# Redesigning a nanobody against a DUF2789 protein

The target is a small DUF2789 domain-containing protein from Pseudomonadota bacteria. The site is mostly helical, with leucines, alanines and a tryptophan set among polar residues and short loops.

Target sequence: MEPVDHDMCELFAQLGLPSEPDAVRDFIRRHRPLASGVQLHEASLWTPAQAALLRDALQQDSDWAGVVDRLNAALHP

Starting nanobody: QVQLQESGGGLVQAGGSLRLSCAASGNTLYYQLMGWYRQAPGKEREFVAAILDVRLKGYADSVKGRFTISRDNAKNTVYLQMNSLKPEDTAVYYCASGFDQYWGQGTQVTVSS

The predicted pose of the binder on its target:
């Protein structure tokens, strides 16, 4: 059972997803692993807005880059 | 409940610029996803740009490098700066909030060649 940090819960809330720690944990379990070669933002589970934000967070010097990278790692164990 | 009002649309020549504004009331904007979408006649609505907080921004590939989304939380207003406009940018532009649950009435942007 992996701990869910505060920043991850905030990211989910901002993306419009259920954001309680249990909900975040369940989301990650339901969707991991992403298929081999599928980048985080390419997964079919995102809206276009969600995908664009996730893609650009890893390219921008933003407060969210670290948590998005951790989400990517959680979905690609 | 969120109320959104777009402004700034109009007729502009290809290569020109426009700045759209979306004034919001009824919630706090500083942690909610705000976005711009557009719909051309006979086409499905398409995503243009989104902003989360002040610094995290995402763009559709078709506008990246030409359009810039920004926000002023003191004024509860989100902006879309549109540069290097092309005729294919002609559409009604909608501001959206609440993960696409709340929409403004739209503002027409027409880019003539």
């Amino acid at each position: 059972m992996e701990p869910v940090d505060h920043d991850m819960c905030e990211l989910f809330a901002q993306l419009g997803l259920p954001s309680e720690p249990d909900a975040v944990r369940d989301f990650i379990r339901r969707h991991r692993p992403l298929a081999s070669g599928v980048q985080l933002h390419e997964a079919s589970l995102w809206t276009p807005a969600q995908a664009a934000l996730l893609r650009d967070a890893l390219q921008q010097d933003s407060d969210w880059a670290g948590v998005v990278d951790r989400l990517n790692a959680a979905l690609h164990p | 409940q969120v109320q959104l009002q777009e402004s700034g649309g109009g007729l502009v020549q290809a290569g020109g610029s426009l700045r759209l504004s979306c004034a919001a009331s009824g919630n706090t904007l500083y942690y909610q996803l705000m976005g711009w979408y557009r719909q051309a006649p006979g086409k499905e609505r398409e995503f243009v740009a989104a902003i989360l907080d002040v610094r995290l921004k995402g763009y559709a590939d078709s506008v990246k490098g030409r359009f810039t989304i920004s926000r002023d939380n003191a004024k509860n207003t989100v902006y879309l700066q549109m540069n290097s406009l092309k005729p294919e940018d002609t559409a009604v532009y909608y501001c959206a909030s609440g993960f696409d649950q709340y929409w403004g009435q739209g503002t027409q942007v027409t880019v003539s060649s």

Numbering is sequential along each chain, with no antibody scheme. At the start, the nanobody's Leu33, Ala50, Leu52 and Leu56 gather around target Leu53, while its framework Phe47 covers target Pro48, Ala49 and Ala52. Every structure and binding outcome here is computed, not measured. Each design is compared with its parent, the best design so far.

1. Does Phe99Asp improve predicted binding, or is it a liability? It improves it. The phenylalanine, in the CDR3 binding loop, rests against target Leu15 and Gly16, which aspartate only grazes. Meanwhile, binder Leu33 gains a backbone hydrogen bond with target Gln14 and packing against Leu15 and Ala49, although binder Asp61 loses its salt bridge to target Arg55. Removing the bulky ring may let the nanobody settle closer. This design becomes the parent.

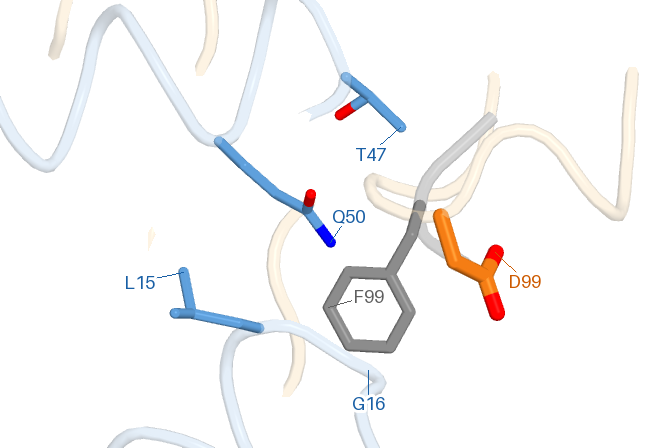
Phe99Asp beside target Leu15, Gly16, Thr47 and Gln50 (blue), with the old side chain gray, the new one orange and the old binder laid onto the new pose. The close-ups each come from a single predicted structure, whose polar contacts are dashed; the text goes by what most predictions agree on, which may be fewer bonds.

2. How do Tyr31Asp and Leu56Phe rate together: helpful, harmful or neutral? Harmful, by prediction. Binder position 31, in CDR1, hardly meets target Gln14 with either side chain. In CDR2, Phe56 keeps leucine's contacts with target Leu53, Ala57 and Trp64 and adds Leu11. The ring may fit awkwardly, or the new charge may be unwelcome, but the pair cannot separate these possibilities.

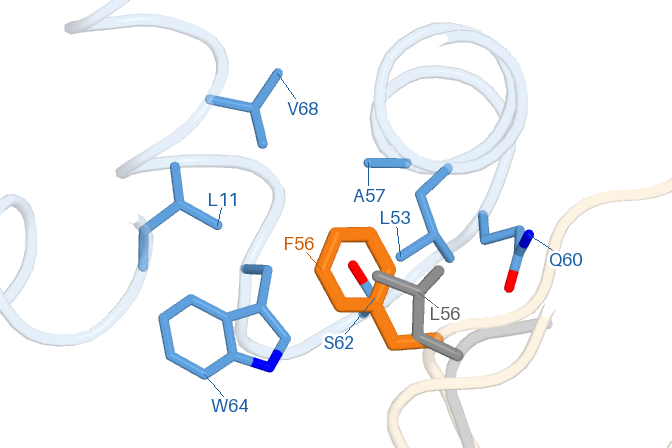
Leu56Phe among target Leu11, Leu53, Ala57 and Trp64.

3. A quick check on Leu33Arg with Arg55His: gain, loss or wash? A predicted loss. In the parent, CDR1's Leu33 nestles among target Leu15, Ala49, Gln50 and Leu53, and CDR2's Arg55 forms a salt bridge with target Asp63. The variant cannot be placed reliably. Putting a charge on a largely nonpolar patch and giving up the ion pair are both plausible costs.

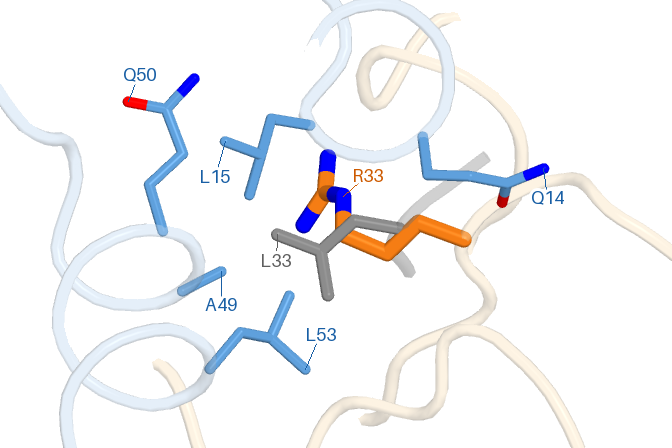
Leu33Arg with target Gln14, Leu15, Ala49, Gln50 and Leu53.

4. Would you keep Leu56Trp or drop it? Drop it; predicted binding suffers. Tryptophan retains this CDR2 position's packing against target Leu53, Ala57 and Trp64, reaches Leu11 and Val68, and hydrogen bonds to the Leu53 backbone. However, binder Leu52 loses touch with target Trp64. A large ring may win its own contacts at a neighbor's expense.

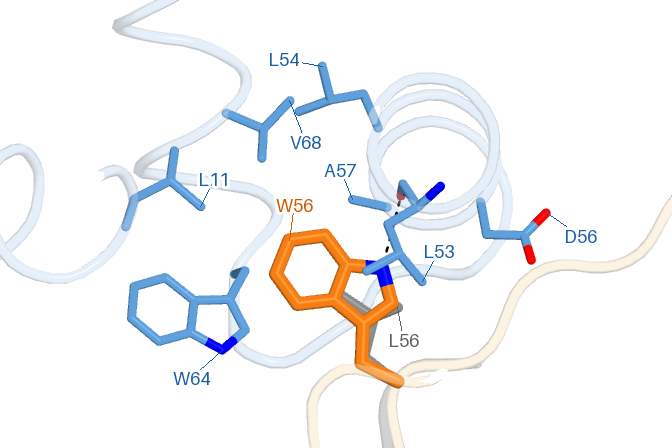
Leu56Trp among target Leu11, Leu53, Ala57, Trp64 and Val68.

5. Is Gly98Asp an improvement or a liability? It's a predicted liability. The parent's glycine, in CDR3, makes a backbone hydrogen bond to target Thr47, while the variant has no dependable binding position. Glycine fits tight spaces and unusual backbone angles, and aspartate may not manage the same here.

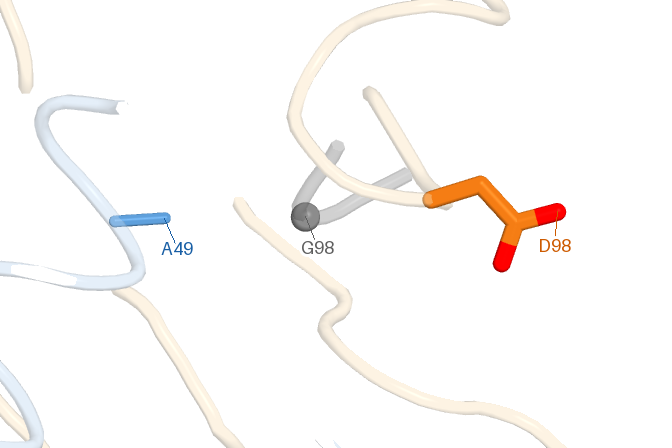
Gly98Asp near target Ala49, with the variant laid onto the parent's pose.

6. Does Asp99Ala help, hurt or come out neutral? It's neutral in the prediction. Like aspartate, alanine only brushes target Leu15, Gly16 and Gln50. Binder Leu52 picks up target Leu15, while binder Gly98 loses its hydrogen bond to Thr47. The charge at this CDR3 position therefore seems dispensable, suggesting that the earlier gain comes from shedding bulk. The parent keeps Asp99.

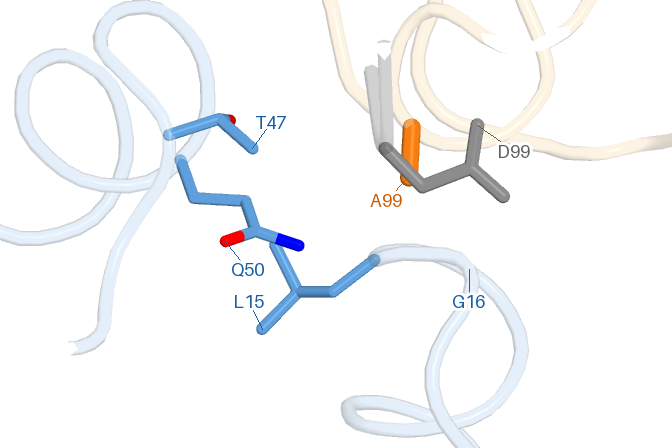
Asp99Ala beside target Leu15, Gly16, Thr47 and Gln50.

7. Is Gln32Asp a gain, a loss or a wash? A computed loss. The CDR1 glutamine skims target Ala13, Gln14 and Gly16, whereas the shorter aspartate makes no lasting contact. Despite some new contacts elsewhere, binder Leu33 leaves target Leu15, binder Asp100 leaves Thr47, and binder Tyr37 loses its hydrogen bond to the Ala49 backbone. Shortening this edge residue may shift how the whole face sits.

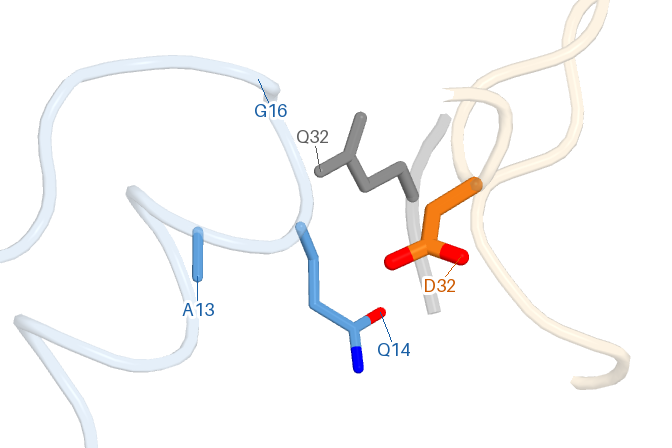
Gln32Asp with target Ala13, Gln14 and Gly16.

8. Is Asp100Ile worth keeping? No; binding is expected to suffer. The CDR3 aspartate lies against target Thr47, and with isoleucine the nanobody's placement becomes uncertain. A branched, oily side chain may suit this polar neighbor poorly, or it may reshape the loop.

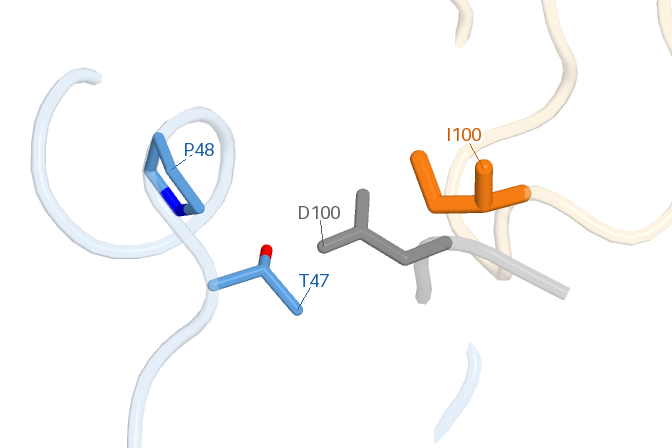
Asp100Ile beside target Thr47 and Pro48.

9. Does Asp100Lys improve binding, or is it a liability? It's a liability, as modelled. Lysine gives up the contact with target Thr47 and finds no steady partner. Binder Asp61 and Lys64 gain salt bridges, but Leu33 loses target Leu15 and Gln50, and binder Tyr37 loses Pro48. Ion pairs at the rim apparently do not make up for looser central packing.

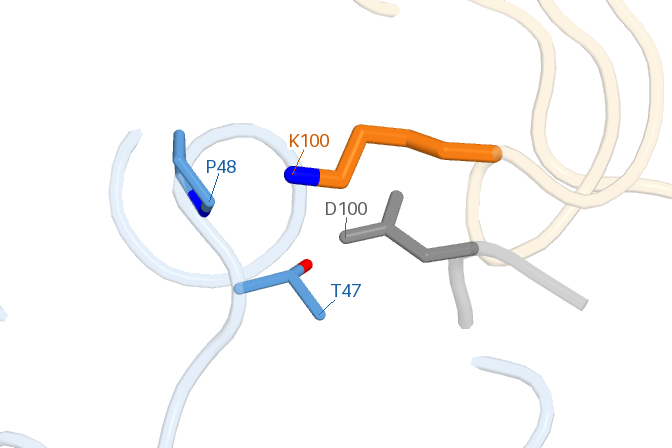
Asp100Lys beside target Thr47 and Pro48.

10. How would you rate Tyr59Trp: helpful, harmful or neutral? Neutral, by prediction. This CDR2 residue hydrogen bonds to target Arg55 through its backbone, and tryptophan does the same. Exchanging rings probably matters little when the main chain makes the contact. Tyr59 stays in the parent.

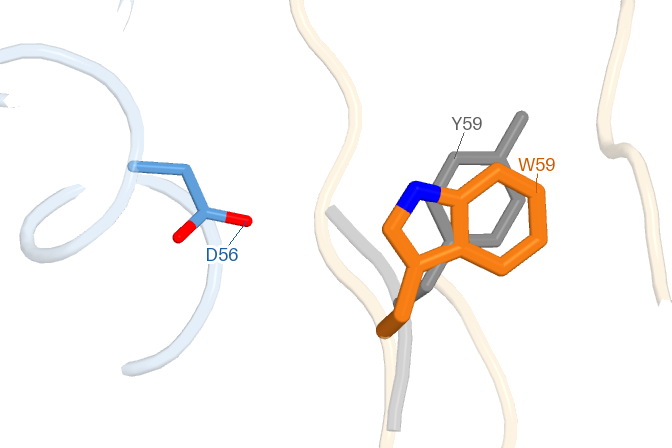
Tyr59Trp near target Asp56.

11. A quick check on Asp99Glu: gain, loss or wash? A predicted loss. Glutamate makes the same faint contacts with target Leu15, Gly16, Thr47 and Gln50. Yet binder Leu33 loses its backbone bond with target Gln14 and its packing against Ala49 and Gln50. Size looks like the issue at position 99, since alanine and aspartate both fare better than the larger glutamate and phenylalanine.

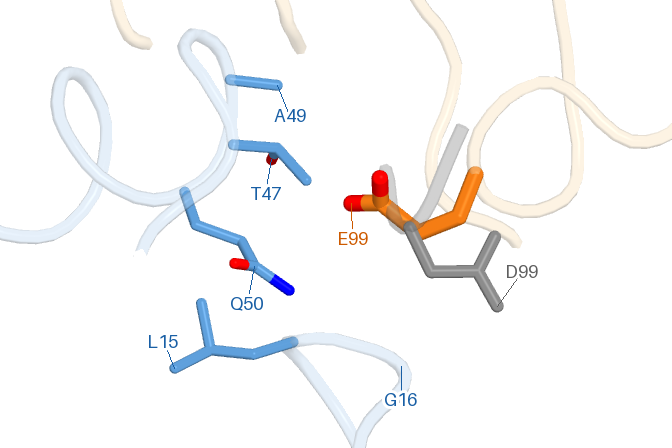
Asp99Glu with target Leu15, Gly16, Thr47, Ala49 and Gln50.

12. Would you keep or drop Leu52Arg with Tyr59Asp? Drop it; predicted binding suffers badly. Both replacements fall in CDR2, where Leu52 touches target Gln14, Leu53 and Trp64, and the Tyr59 backbone bonds to target Arg55. No trustworthy arrangement emerges for the variant. Arginine against that hydrophobic surface is a likely problem, though the aspartate could contribute too.

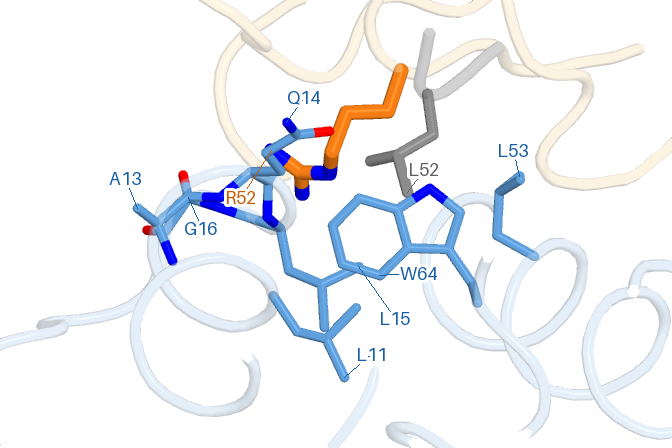
Leu52Arg near target Gln14, Leu53 and Trp64, with the variant laid onto the parent's pose.

13. Do Leu52Met and Val54Pro improve binding, or are they a liability? They improve predicted binding. Flexible Met52 keeps the contacts with target Gln14, Leu53 and Trp64 and extends to Leu11. Pro54 rests against target Asp63 and Trp64, where valine has no consistent contact. Between them, binder Asp53 gains a backbone hydrogen bond to Trp64, although binder Leu33 slips off Leu15. Proline may hold CDR2 in a useful shape, but neither replacement can be credited alone. Both enter the new parent.

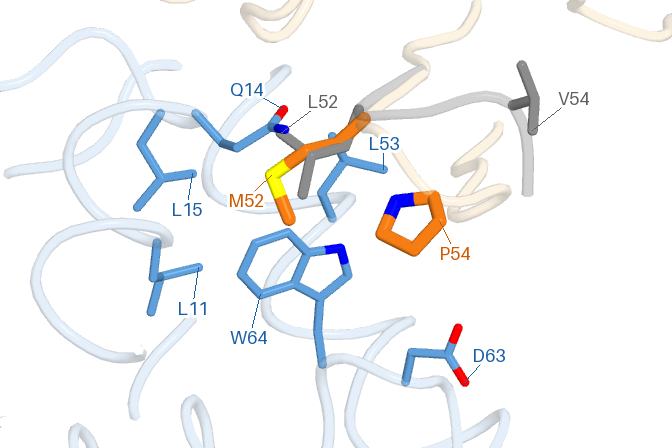
Leu52Met and Val54Pro with target Leu11, Gln14, Leu53, Asp63 and Trp64.

14. Does Leu33Pro help, hurt or change nothing? It hurts computed binding. Proline touches target Leu15 and Leu53, but leucine's packing against Ala49 and Gln50 disappears, along with the backbone bond to Gln14. Binder Tyr37 also loses its bond to target Ala49. Proline has no backbone NH to donate, which could explain why CDR1 no longer pairs with the target's main chain.

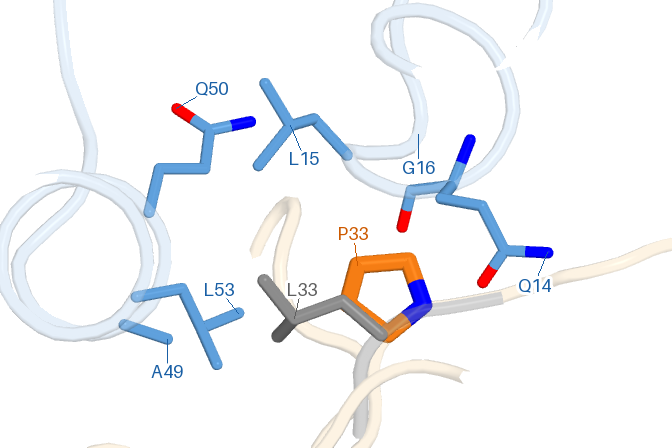
Leu33Pro among target Gln14, Leu15, Ala49, Gln50 and Leu53.

15. Gain, loss or wash for Leu56Ile? A modelled loss. Isoleucine still meets target Leu53, Ala57 and Trp64 but no longer Asp56. Binder Arg55 loses its salt bridge to target Asp63, while binder Tyr59 gains a backbone bond to Asp56. Branching closer to the backbone may disturb CDR2. Alongside the tryptophan result, this suggests a preference for leucine's particular shape.

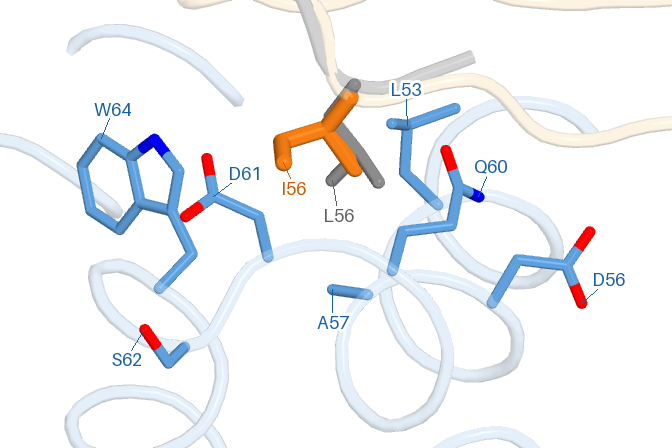
Leu56Ile with target Leu53, Asp56, Ala57 and Trp64.

16. Should Leu33Gln with Ala50Trp stay or go? It goes; predicted binding is far worse. In the parent, CDR1's Leu33 and CDR2's Ala50 both press against target Ala49 and Leu53. The variant finds no convincing position. Glutamine brings polarity to this nonpolar patch and tryptophan probably overfills alanine's space, so either or both could be responsible.

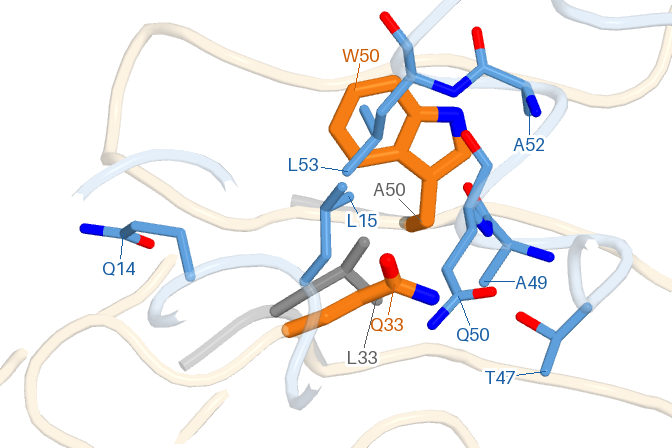
Leu33Gln and Ala50Trp near target Gln14, Ala49 and Leu53, with the variant laid onto the parent's pose.

17. Are Pro54Ala and Asp100Gly an improvement or a liability? A predicted liability. Alanine gives up proline's packing against target Asp63 and Trp64, and glycine scarcely reaches Thr47. Binder Asp53 still hydrogen bonds to Trp64, but no longer through its backbone. Both replacements remove contact surface and may loosen their loops, and their shares of the cost are unknown.

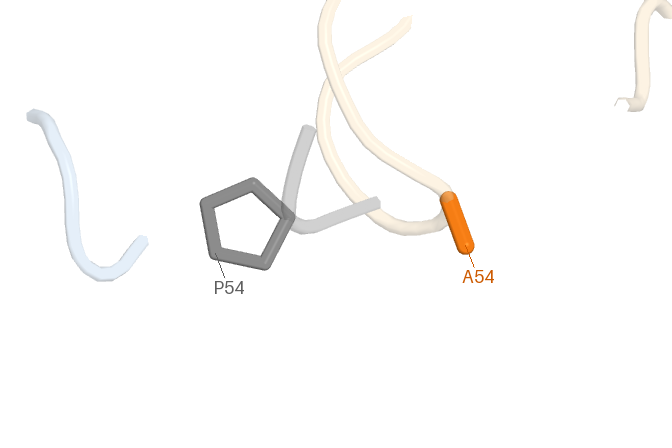
Pro54Ala, with the old binder laid onto the new pose and no target residue near enough to draw.

18. How does Gly58Ser rate: helpful, harmful or neutral? Helpful, by prediction. The CDR2 glycine only grazes target Leu53 and Asp56. Serine sits against target Ala52 and hydrogen bonds to both its backbone and Asp56. A small hydroxyl side chain seems well matched to this gap, enough to outweigh binder Leu33 losing target Ala49 and binder Arg55 losing its bridge to Asp63. This design becomes the parent.

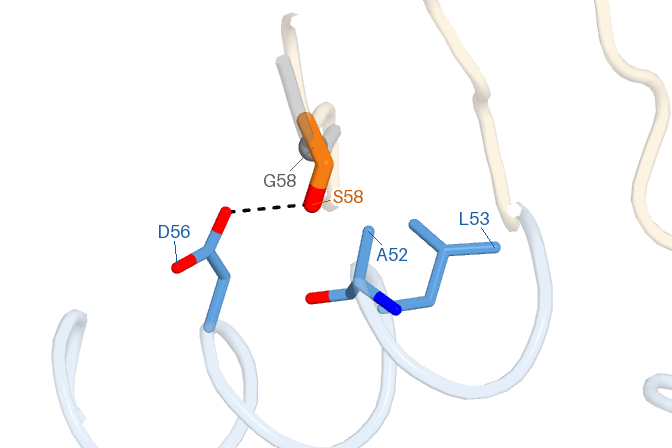
Gly58Ser beside target Ala52, Leu53 and Asp56.

19. A quick check on Gln32Glu: gain, loss or wash? A computed wash. This CDR1 residue trades contact with target Gly16 for Gln14, and binder Asp99 gains a hydrogen bond to target Gln50. Glutamate keeps glutamine's length, so aspartate's earlier cost may reflect reach more than charge, although the parents differ. Gln32 is retained.

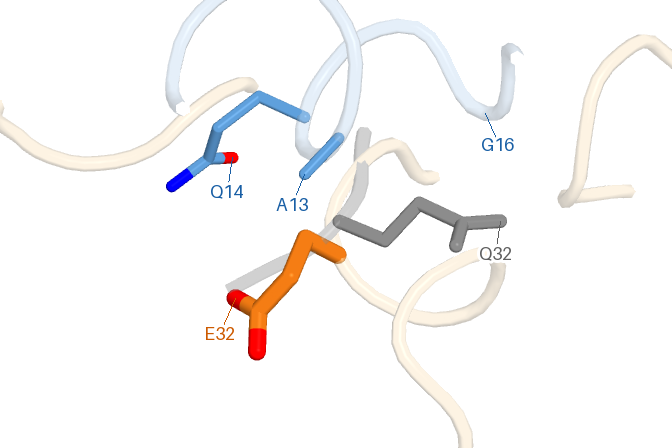
Gln32Glu with target Ala13, Gln14 and Gly16.

The best design overall is number 18, which carries Leu52Met, Val54Pro, Gly58Ser and Phe99Asp. Its predicted binding is far better than the starting nanobody's, and its interface is modelled with confidence.

Final sequence: QVQLQESGGGLVQAGGSLRLSCAASGNTLYYQLMGWYRQAPGKEREFVAAIMDPRLKSYADSVKGRFTISRDNAKNTVYLQMNSLKPEDTAVYYCASGDDQYWGQGTQVTVSS

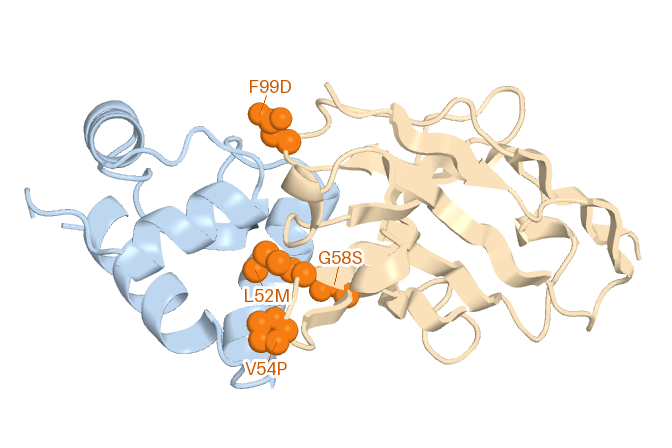
The final complex, with the target pale blue, the binder pale orange and the side chains that differ from the start as orange spheres.

The predictions favor a binder that covers target Leu53 and Trp64 with closely fitting nonpolar side chains: leucine at binder positions 33 and 56, alanine at 50, and the pairing of Met52 with Pro54. Framework Tyr37 and Phe47 extend that surface over target Pro48 and Ala49. Hydrogen bonds complete the fit, notably from the binder's Leu33 backbone to target Gln14 and from its small, polar Ser58 to target Ala52 and Asp56. Around the edge, the favored choices are glutamine or glutamate at 32, glycine at 98, a small residue at 99 and aspartate at 100.

The same predictions argue against proline at 33, a large ring or isoleucine at 56, and bulk at 99. Less directly, the paired replacements warn against bringing charge or oversized side chains into the nonpolar center. Extra salt bridges from the framework appear in several poorer designs, so they are not worth pursuing at the expense of that central fit.